# Nanobody variants against the carrier domain of atrochrysone carboxylic acid synthase

The target is the carrier domain of atrochrysone carboxylic acid synthase from Aspergillus terreus: VDSNSTAARALALVAKEAGMEVTDLQDDAIFANLGVDSLMSLVIAEKFREELGVVVAGSLFLEYPTVGDLKSWLLEYY

The starting binder is a nanobody (VHH): QVQLVESGGALVQPGGSLRLSCAASGFTVRLSVMRWYRQAPGKEREWVAYIGIYGSRTSYEDSVKGRFTISRDDARNTVYLQMNSLKPEDTAVYYCAKLGPTIGGEILYSWGQGTQVTVSS

Here is the predicted structure of the unmutated complex.
Amino acid sequence: VDSNSTAARALALVAKEAGMEVTDLQDDAIFANLGVDSLMSLVIAEKFREELGVVVAGSLFLEYPTVGDLKSWLLEYY
Amino acid sequence: QVQLVESGGALVQPGGSLRLSCAASGFTVRLSVMRWYRQAPGKEREWVAYIGIYGSRTSYEDSVKGRFTISRDDARNTVYLQMNSLKPEDTAVYYCAKLGPTIGGEILYSWGQGTQVTVSS
Repeated sequence: VDSNSTAARALALVAKEAGMEVTDLQDDAIFANLGVDSLMSLVIAEKFREELGVVVAGSLFLEYPTVGDLKSWLLEYY
Repeated sequence: QVQLVESGGALVQPGGSLRLSCAASGFTVRLSVMRWYRQAPGKEREWVAYIGIYGSRTSYEDSVKGRFTISRDDARNTVYLQMNSLKPEDTAVYYCAKLGPTIGGEILYSWGQGTQVTVSS
């Protein structure tokens, strides 16, 4: 995935909001285990909408439990 | 166009086993989050099982843990639900679901027609 793709930009926003490095967001990583709680998920979803024009479900990690789930979904629809 | 076709539902006795199949077309199962849901008469559709795209991560609703196993065959583009130790409360129409795009702030799932599982003595 190139560094300017919607998926790459989305992961950068997740890393920034969660206070971690993009390298922590390996495909098999589970958002709940990375400390992404329900409040943080809502903030990330809003930033996706505002900064990227990406609309995700309000409960991010329920629909996309792992980083890979989110990436694949973004690549399919964005 | 996305299509999902469930099969394998049957009438079985308590304690029996069934394997459900979900044949997919119009997308690649390997690259998709796939789930099984079920709907018993008079109840809302409920989540049963999940299989993620990487690392073969799976998860299950509490009442089926240890009895049901979700799996996939990438070469056949098919998702399976192996159901063991079946109980009358497992009686439902079972649906395979693909995660779709967001419409109006909601995820639009693609669903199959469902396959009836009846567990009765």

The site lies mainly between target Val55 and Tyr77. Its helices carry the acidic Glu63, Asp69 and Glu76 and the aromatic Tyr64, Trp73 and Tyr77 on or beside them, and its loops include Val55 to Ala57 and Tyr64 to Thr66.

Every structure and binding effect described here is predicted by computation, and none is measured. Numbering is sequential along each chain, with no antibody scheme. Residues belong to the binder unless identified as the target's. Each variant is made from, and compared with, the incumbent, the best design so far.

## 1. p.Leu99Met/p.Pro101Val

Q: What follows when CDR3 takes methionine at 99 and valine at 101?

A: The variant ranks far lower. In the incumbent, Leu99 lies against target Tyr64 and Trp73, and its backbone hydrogen-bonds to target Tyr77, the ring on which Pro101 rests. The variant has no reliable modelled placement. Both replacements are more flexible and may loosen the loop, but their effects cannot be separated.

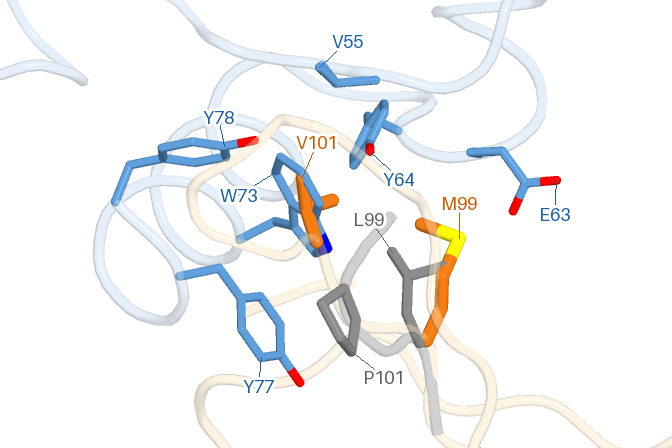
p.Leu99Met/p.Pro101Val overlaid on the incumbent's pose near target Tyr64, Trp73 and Tyr77, with old side chains gray, new ones orange and target residues blue. These views use one predicted model apiece and draw its polar contacts as dashes; the text goes by what most predictions agree on, which may be fewer bonds.

## 2. p.Val33Ala/p.Tyr54Gly

Q: How does the binder fare with smaller residues at 33 in CDR1 and 54 in CDR2?

A: The pair is predicted to impair binding severely. Val33 normally touches target Asp69, while Tyr54 covers target Asp27 and Gly68. No dependable complex emerges after the trimming, plausibly because packing surface is lost at one or both positions.

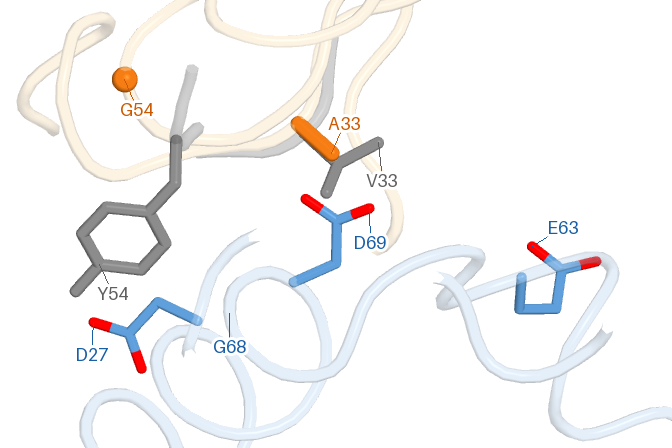
p.Val33Ala/p.Tyr54Gly superimposed on the incumbent's pose, with target Asp27, Gly68 and Asp69.

## 3. p.Ile107Phe

Q: What does an aromatic ring do at CDR3 position 107?

A: It sends the design far down the ranking. Ile107 fits among target Ala57, Glu63 and Trp73, whereas the phenylalanine variant cannot be placed with confidence. This mutation acts alone, and a reasonable inference is that the rigid ring is too bulky for the space.

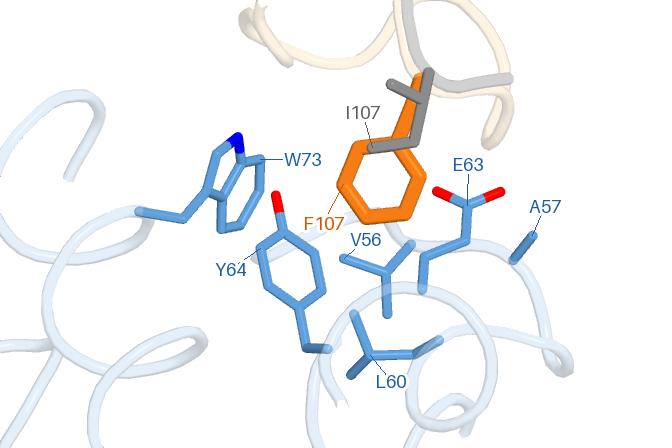
p.Ile107Phe among target Ala57, Glu63, Tyr64 and Trp73.

## 4. p.Arg35Ala/p.Gly100Glu

Q: What if CDR1 gives up an arginine while CDR3 acquires a glutamate?

A: Predicted binding is greatly impaired. Arg35 forms a salt bridge with target Glu63 and hydrogen-bonds to the backbone of target Leu62 and Glu63. The Gly100 backbone bonds to target Trp73. The variant's binding mode is unresolved, but alanine cannot replace arginine's polar contacts, and both mutations make the binder more negative opposite an acidic surface. Either could be responsible.

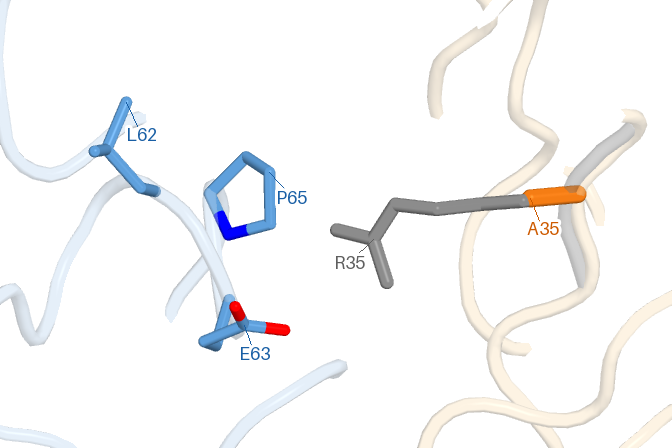
p.Arg35Ala laid onto the incumbent's pose beside target Leu62, Glu63 and Pro65.

## 5. p.Gly52Arg/p.Leu99Trp

Q: Where does a variant with larger residues at 52 in CDR2 and 99 in CDR3 rank?

A: It ranks far below the incumbent. Gly52 only grazes target Asp69, and Leu99 already fills space beside target Tyr64 and Trp73. Although an arginine near aspartate looks attractive, no convincing complex results. Crowding at either position may outweigh any charge attraction.

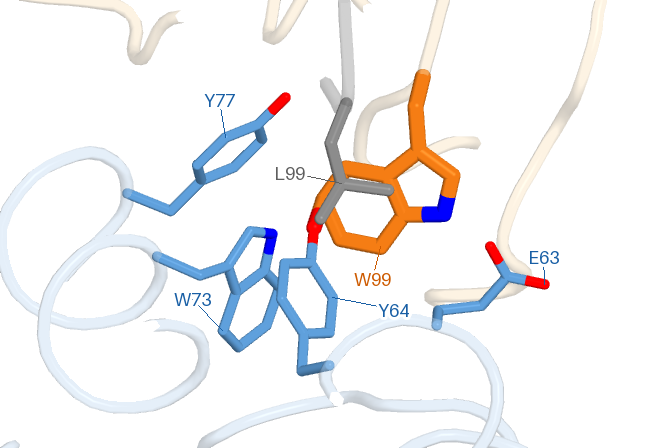
p.Leu99Trp with target Tyr64, Trp73 and Tyr77.

## 6. p.Val33Lys

Q: How does a positive charge at CDR1 position 33 affect the design?

A: Lysine is predicted to impair binding sharply. Valine sits against target Asp69, but with lysine the interface becomes uncertain. A nearby acid does not guarantee a salt bridge: the long side chain may lack room, or pay too much for shedding its water.

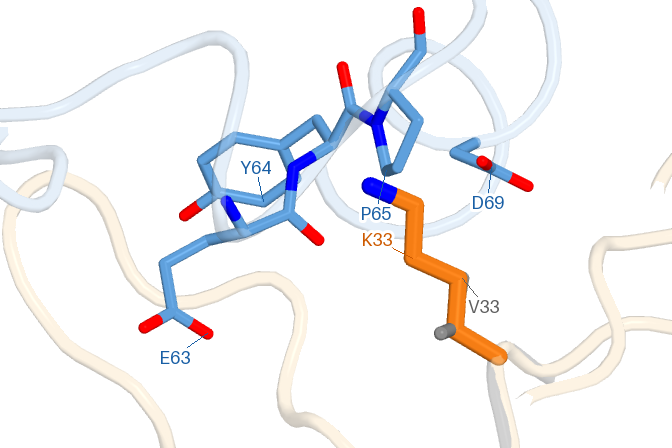
p.Val33Lys overlaid on the incumbent's pose near target Tyr64 and Asp69.

## 7. p.Tyr50Lys/p.Lys98Asn

Q: What happens when a lysine appears in CDR2 and another leaves CDR3?

A: A much lower rank results. Tyr50 lies against target Pro65 and Asp69 and hydrogen-bonds to the latter. Lys98 makes a salt bridge with target Glu76 and a hydrogen bond to target Tyr77. The new contacts cannot be assigned reliably, though Lys50 lacks a flat packing face and Asn98 lacks the charge and reach of lysine.

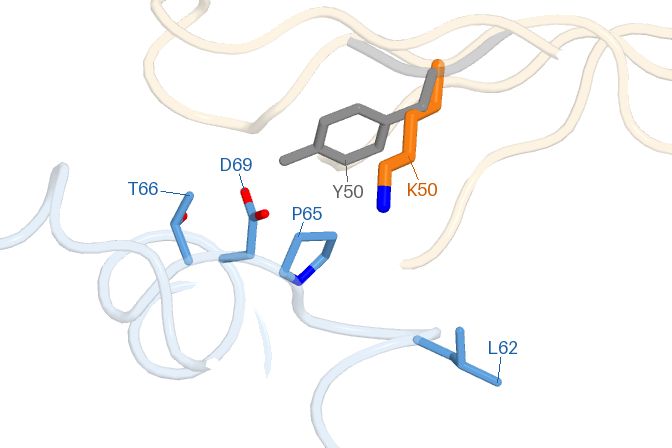
p.Tyr50Lys set onto the incumbent's pose by target Pro65, Thr66 and Asp69.

## 8. p.Arg57Ser/p.Leu99Pro

Q: What comes of serine at 57 in CDR2 together with proline at 99 in CDR3?

A: The variant ranks higher and becomes the incumbent. Arg57 leans on target Ile30, whereas Ser57 merely brushes target Thr66. Pro99 gives up leucine's contact with target Trp73 but keeps the packing against target Tyr64 and the backbone bond to target Tyr77.

Elsewhere, Val33 gains packing with target Tyr64, Arg35 with target Glu63, and Thr102 with target Trp73. Thr102 stops packing against target Val55, as does Ile107 against target Ala57. Proline may hold CDR3 in a suitable shape, although the serine could also account for the gain.

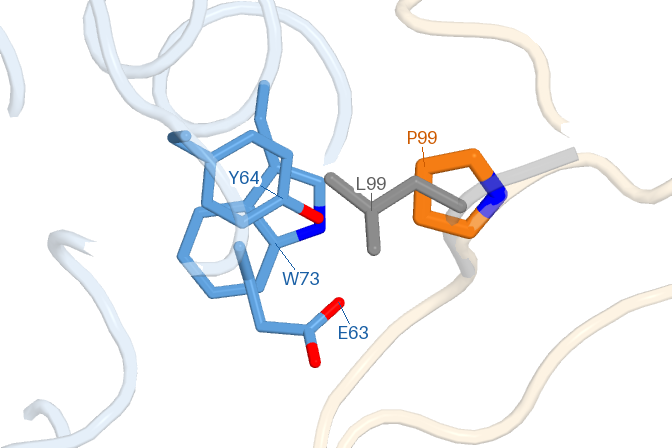
p.Leu99Pro beside target Glu63, Tyr64 and Trp73.

## 9. p.Ile53Leu/p.Tyr54Ser

Q: How do leucine and serine perform at neighboring CDR2 positions?

A: Together they are expected to impair binding greatly. Ile53 rests on target Gly68 and Asp69, with a backbone bond to the latter. In this incumbent, Tyr54 both touches and hydrogen-bonds to target Asp27. The variant finds no trustworthy orientation, perhaps because shifted branching at 53 or removal of the ring at 54 unsettles the loop.

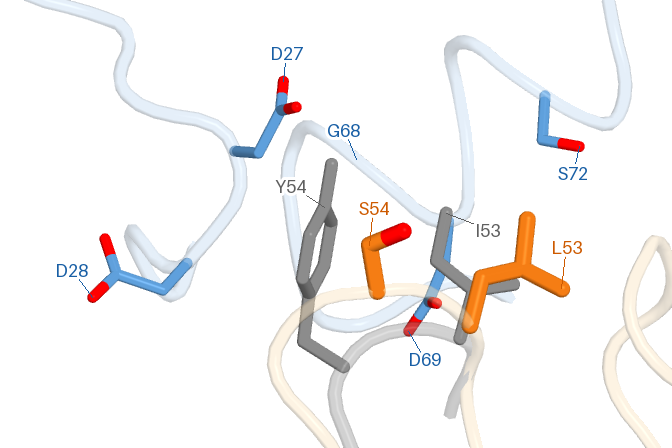
p.Ile53Leu/p.Tyr54Ser near target Asp27, Gly68 and Asp69.

## 10. p.Tyr50Phe/p.Tyr109Ser

Q: What is the effect of replacing one tyrosine in CDR2 and another in CDR3?

A: The design ranks much lower. Phe50 still meets target Pro65 but lacks the hydroxyl that bonds to target Asp69. Ser109 loses tyrosine's hydrogen bond to target Glu63 and makes no lasting contact.

Target Glu63 also loses its salt bridge with Arg35 and its packing with Ile107, and the backbone bond between Gly105 and target Ala57 disappears. The polar contacts seem to support one another, though neither mutation can be singled out.

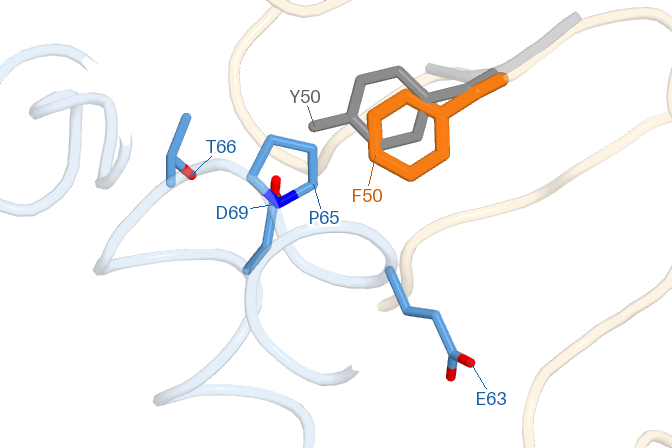
p.Tyr50Phe with target Pro65, Thr66 and Asp69.

## 11. p.Gly100Asp/p.Thr102Glu

Q: How does CDR3 respond to two acidic residues?

A: Computed binding is heavily impaired. The Gly100 backbone bonds to target Trp73. Thr102 touches that ring and hydrogen-bonds to target Tyr78 and the backbone of target Val55. The variant yields no credible complex. Burying carboxylates beside these largely nonpolar residues is probably costly, and replacing glycine may also strain the loop.

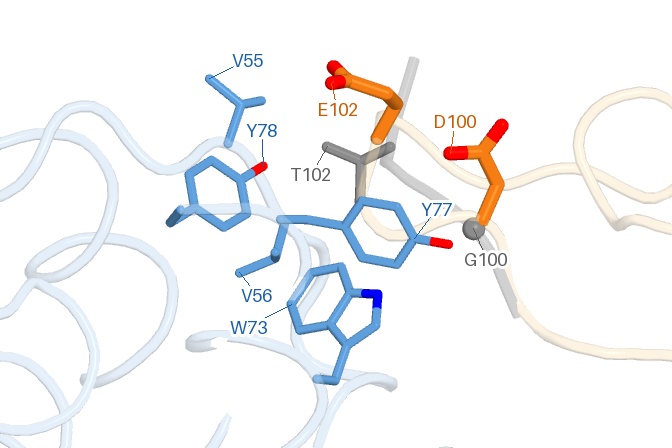
p.Gly100Asp/p.Thr102Glu superimposed on the incumbent's pose near target Val55, Trp73 and Tyr78.

## 12. p.Val33Ile/p.Pro101Met

Q: What do somewhat larger hydrophobic residues do at 33 in CDR1 and 101 in CDR3?

A: This variant ranks lower. Ile33 touches target Tyr64 and Asp69 just as valine does, and Met101 takes over proline's contact with target Tyr77. The partners are unchanged, so the contacts do not explain the decline.

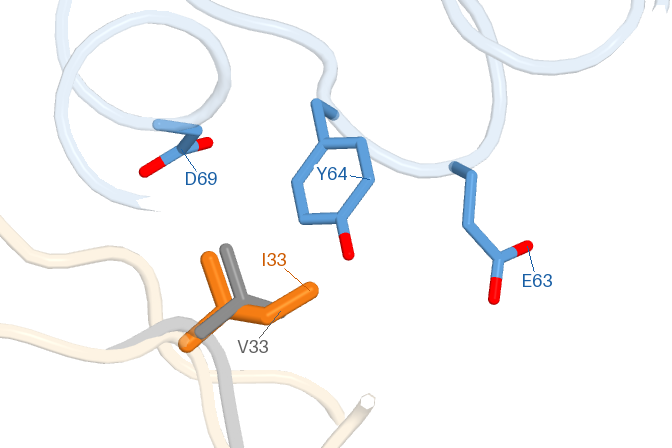
p.Val33Ile next to target Glu63, Tyr64 and Asp69.

## 13. p.Ile53Val/p.Tyr54Phe

Q: What if CDR2 sheds a carbon at 53 and a hydroxyl at 54?

A: The pair is predicted to improve binding, and both mutations are carried forward. Val53 preserves the packing against target Gly68 and Asp69 and the backbone bond to the latter. Phe54 loses tyrosine's hold on target Asp27 and has no stable partner, while the Leu31 backbone loses its bond to target Ser72. These lost contacts appear dispensable, but they offer no reason for the gain.

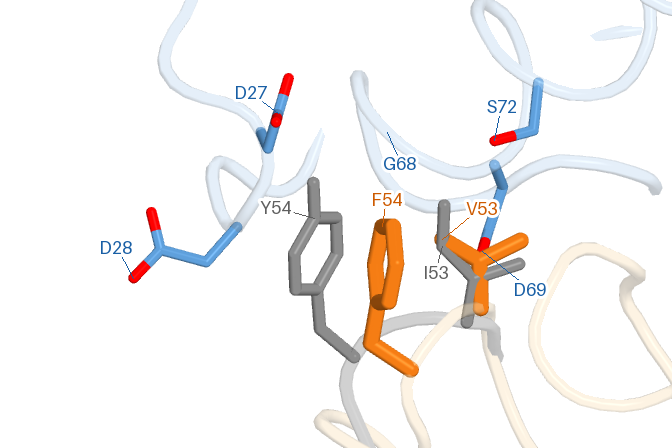
p.Ile53Val/p.Tyr54Phe with target Asp27, Gly68, Asp69 and Ser72.

## 14. p.Tyr50His

Q: How does histidine compare with tyrosine at CDR2 position 50?

A: Histidine ranks far lower. Tyr50 spans target Pro65 and Asp69 and hydrogen-bonds to the aspartate, and this mutation alone leaves the binder without a dependable placement. Histidine is also aromatic and polar, but it is probably too short to reproduce that geometry.

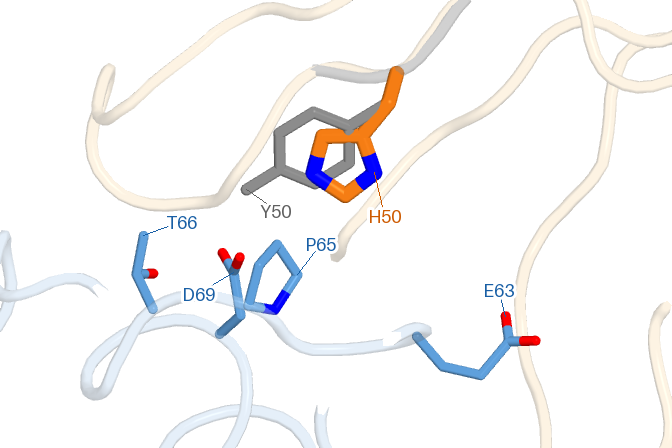
p.Tyr50His beside target Pro65, Thr66 and Asp69.

## 15. p.Leu31Tyr/p.Gly100Arg

Q: What results from tyrosine at 31 in CDR1 and arginine at 100 in CDR3?

A: The prediction is a large impairment of binding. Tyr31, like leucine, only skims target Ser72. Arg100 loses glycine's backbone bond to target Trp73 and scarcely reaches target Tyr77. Pro99 loses its bond to target Tyr77, and Thr102 loses its bond to target Val55 and its packing with target Trp73.

New packing of Val53 on target Ser72, Pro101 on target Trp73 and Ile107 on target Leu60 does not compensate. The losses cluster around position 100, suggesting a displaced CDR3, although arginine is not tested alone.

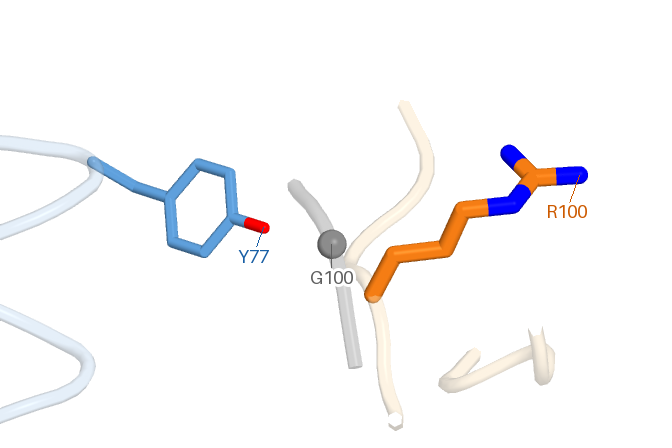
p.Gly100Arg with target Tyr77.

## 16. p.Val33Tyr/p.Pro101Val

Q: Where do an aromatic residue at 33 in CDR1 and valine at 101 in CDR3 leave the design?

A: They leave it ranked far lower. In the incumbent, Val33 nestles against target Tyr64 and Asp69, and Pro101 against target Tyr77. How the variant would sit is unclear. Tyrosine may overfill the space at 33, and losing proline may relax CDR3.

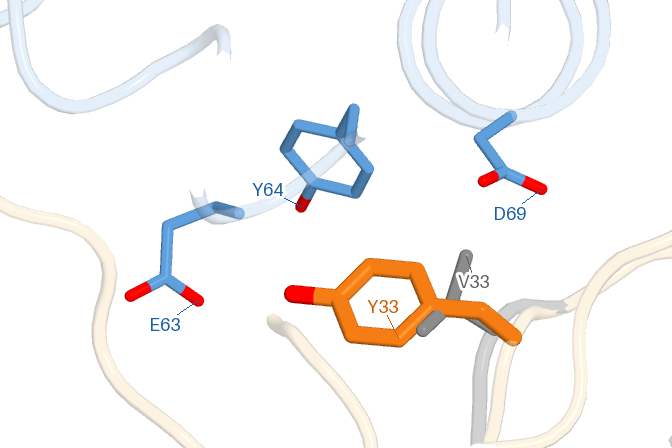
p.Val33Tyr laid onto the incumbent's pose near target Glu63, Tyr64 and Asp69.

## 17. p.Ile107Val

Q: What does a shorter branched side chain do at CDR3 position 107?

A: Valine ranks higher, giving a new incumbent. Ile107 touches target Glu63 and Tyr64, and Val107 keeps only the former. Thr102 now packs against target Val55 and Val56, giving up its bond to the target Val55 backbone and its contact with target Trp73. Val33 parts from target Tyr64. Taken with the phenylalanine result, this suggests that less bulk at 107 lets the loop settle more comfortably.

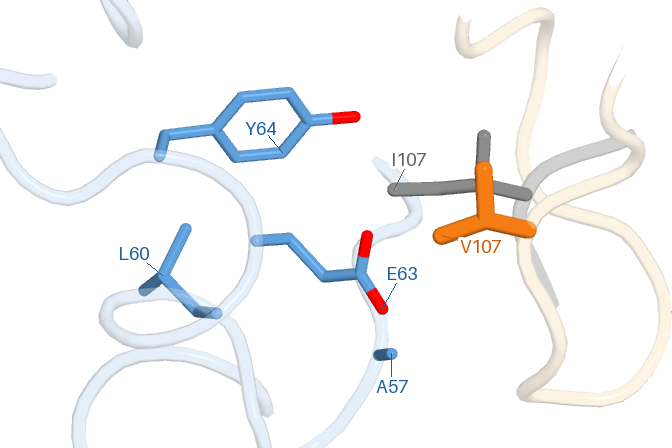
p.Ile107Val among target Ala57, Leu60, Glu63 and Tyr64.

## 18. p.Tyr50Phe/p.Gly52Leu

Q: How does a more hydrophobic CDR2 fare?

A: These mutations are predicted to impair binding severely. Tyr50 contacts target Pro65 and hydrogen-bonds to target Asp69, which Gly52 lightly brushes. The variant has no reliable bound arrangement. Phenylalanine cannot make the hydroxyl bond and leucine may crowd the aspartate, so either could contribute.

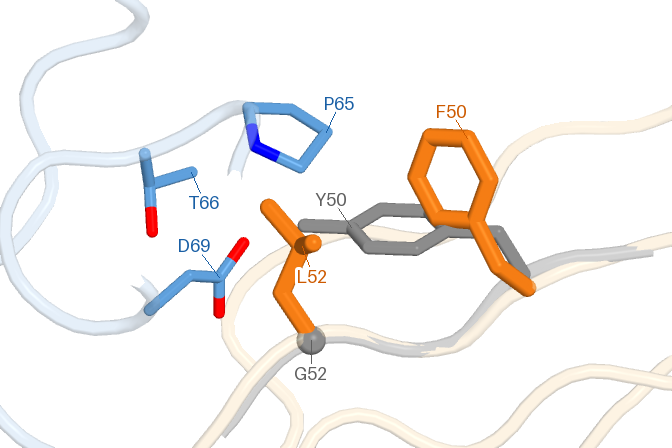
p.Tyr50Phe/p.Gly52Leu overlaid on the incumbent's pose by target Pro65, Thr66 and Asp69.

## The resulting design

Variant 17 is the best overall. It carries p.Ile53Val/p.Tyr54Phe/p.Arg57Ser/p.Leu99Pro/p.Ile107Val, ranks far higher than the start and has a confidently predicted interface.

Its sequence is: QVQLVESGGALVQPGGSLRLSCAASGFTVRLSVMRWYRQAPGKEREWVAYIGVFGSSTSYEDSVKGRFTISRDDARNTVYLQMNSLKPEDTAVYYCAKPGPTIGGEVLYSWGQGTQVTVSS

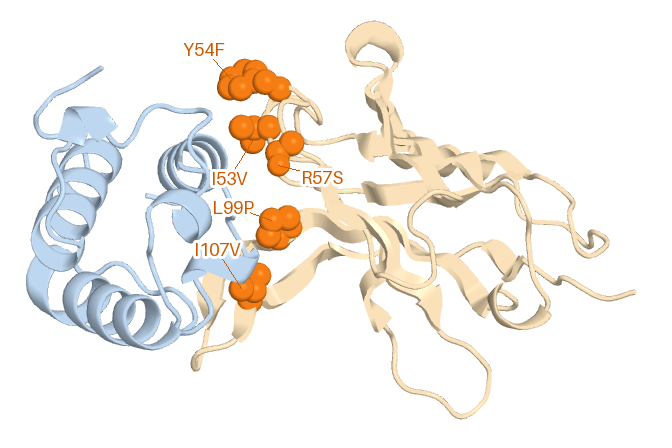
The whole final complex, with the target pale blue, the binder pale orange and the side chains that differ from the start as orange spheres.

## What this target wants from a binder

The predictions favor well-placed polar partners for the target's acids: Arg35 and Tyr109 for target Glu63, Tyr50 for target Asp69, and Lys98 for target Glu76. The case for tyrosine at 50 is the most direct, since the others are changed only in pairs.

Around these, the predictions favor compact side chains. Val33 and Val53 lie against target Asp69, and Val107 against target Glu63. Pro99, Gly100 and Pro101 meet target Tyr64, Trp73 and Tyr77 through packing and backbone hydrogen bonds, while Thr102 rests on target Val55 and Val56. Positions 54 and 57 appear to need no steady target contact.

The clearest things to avoid are lysine at 33, histidine at 50 and phenylalanine at 107. Paired mutations also argue, less directly, against replacing Gly52, Gly100 or Pro101, removing the ring at 54, adding acids to CDR3, or stripping the target's acidic residues of their polar partners at Glu63, Asp69 and Glu76.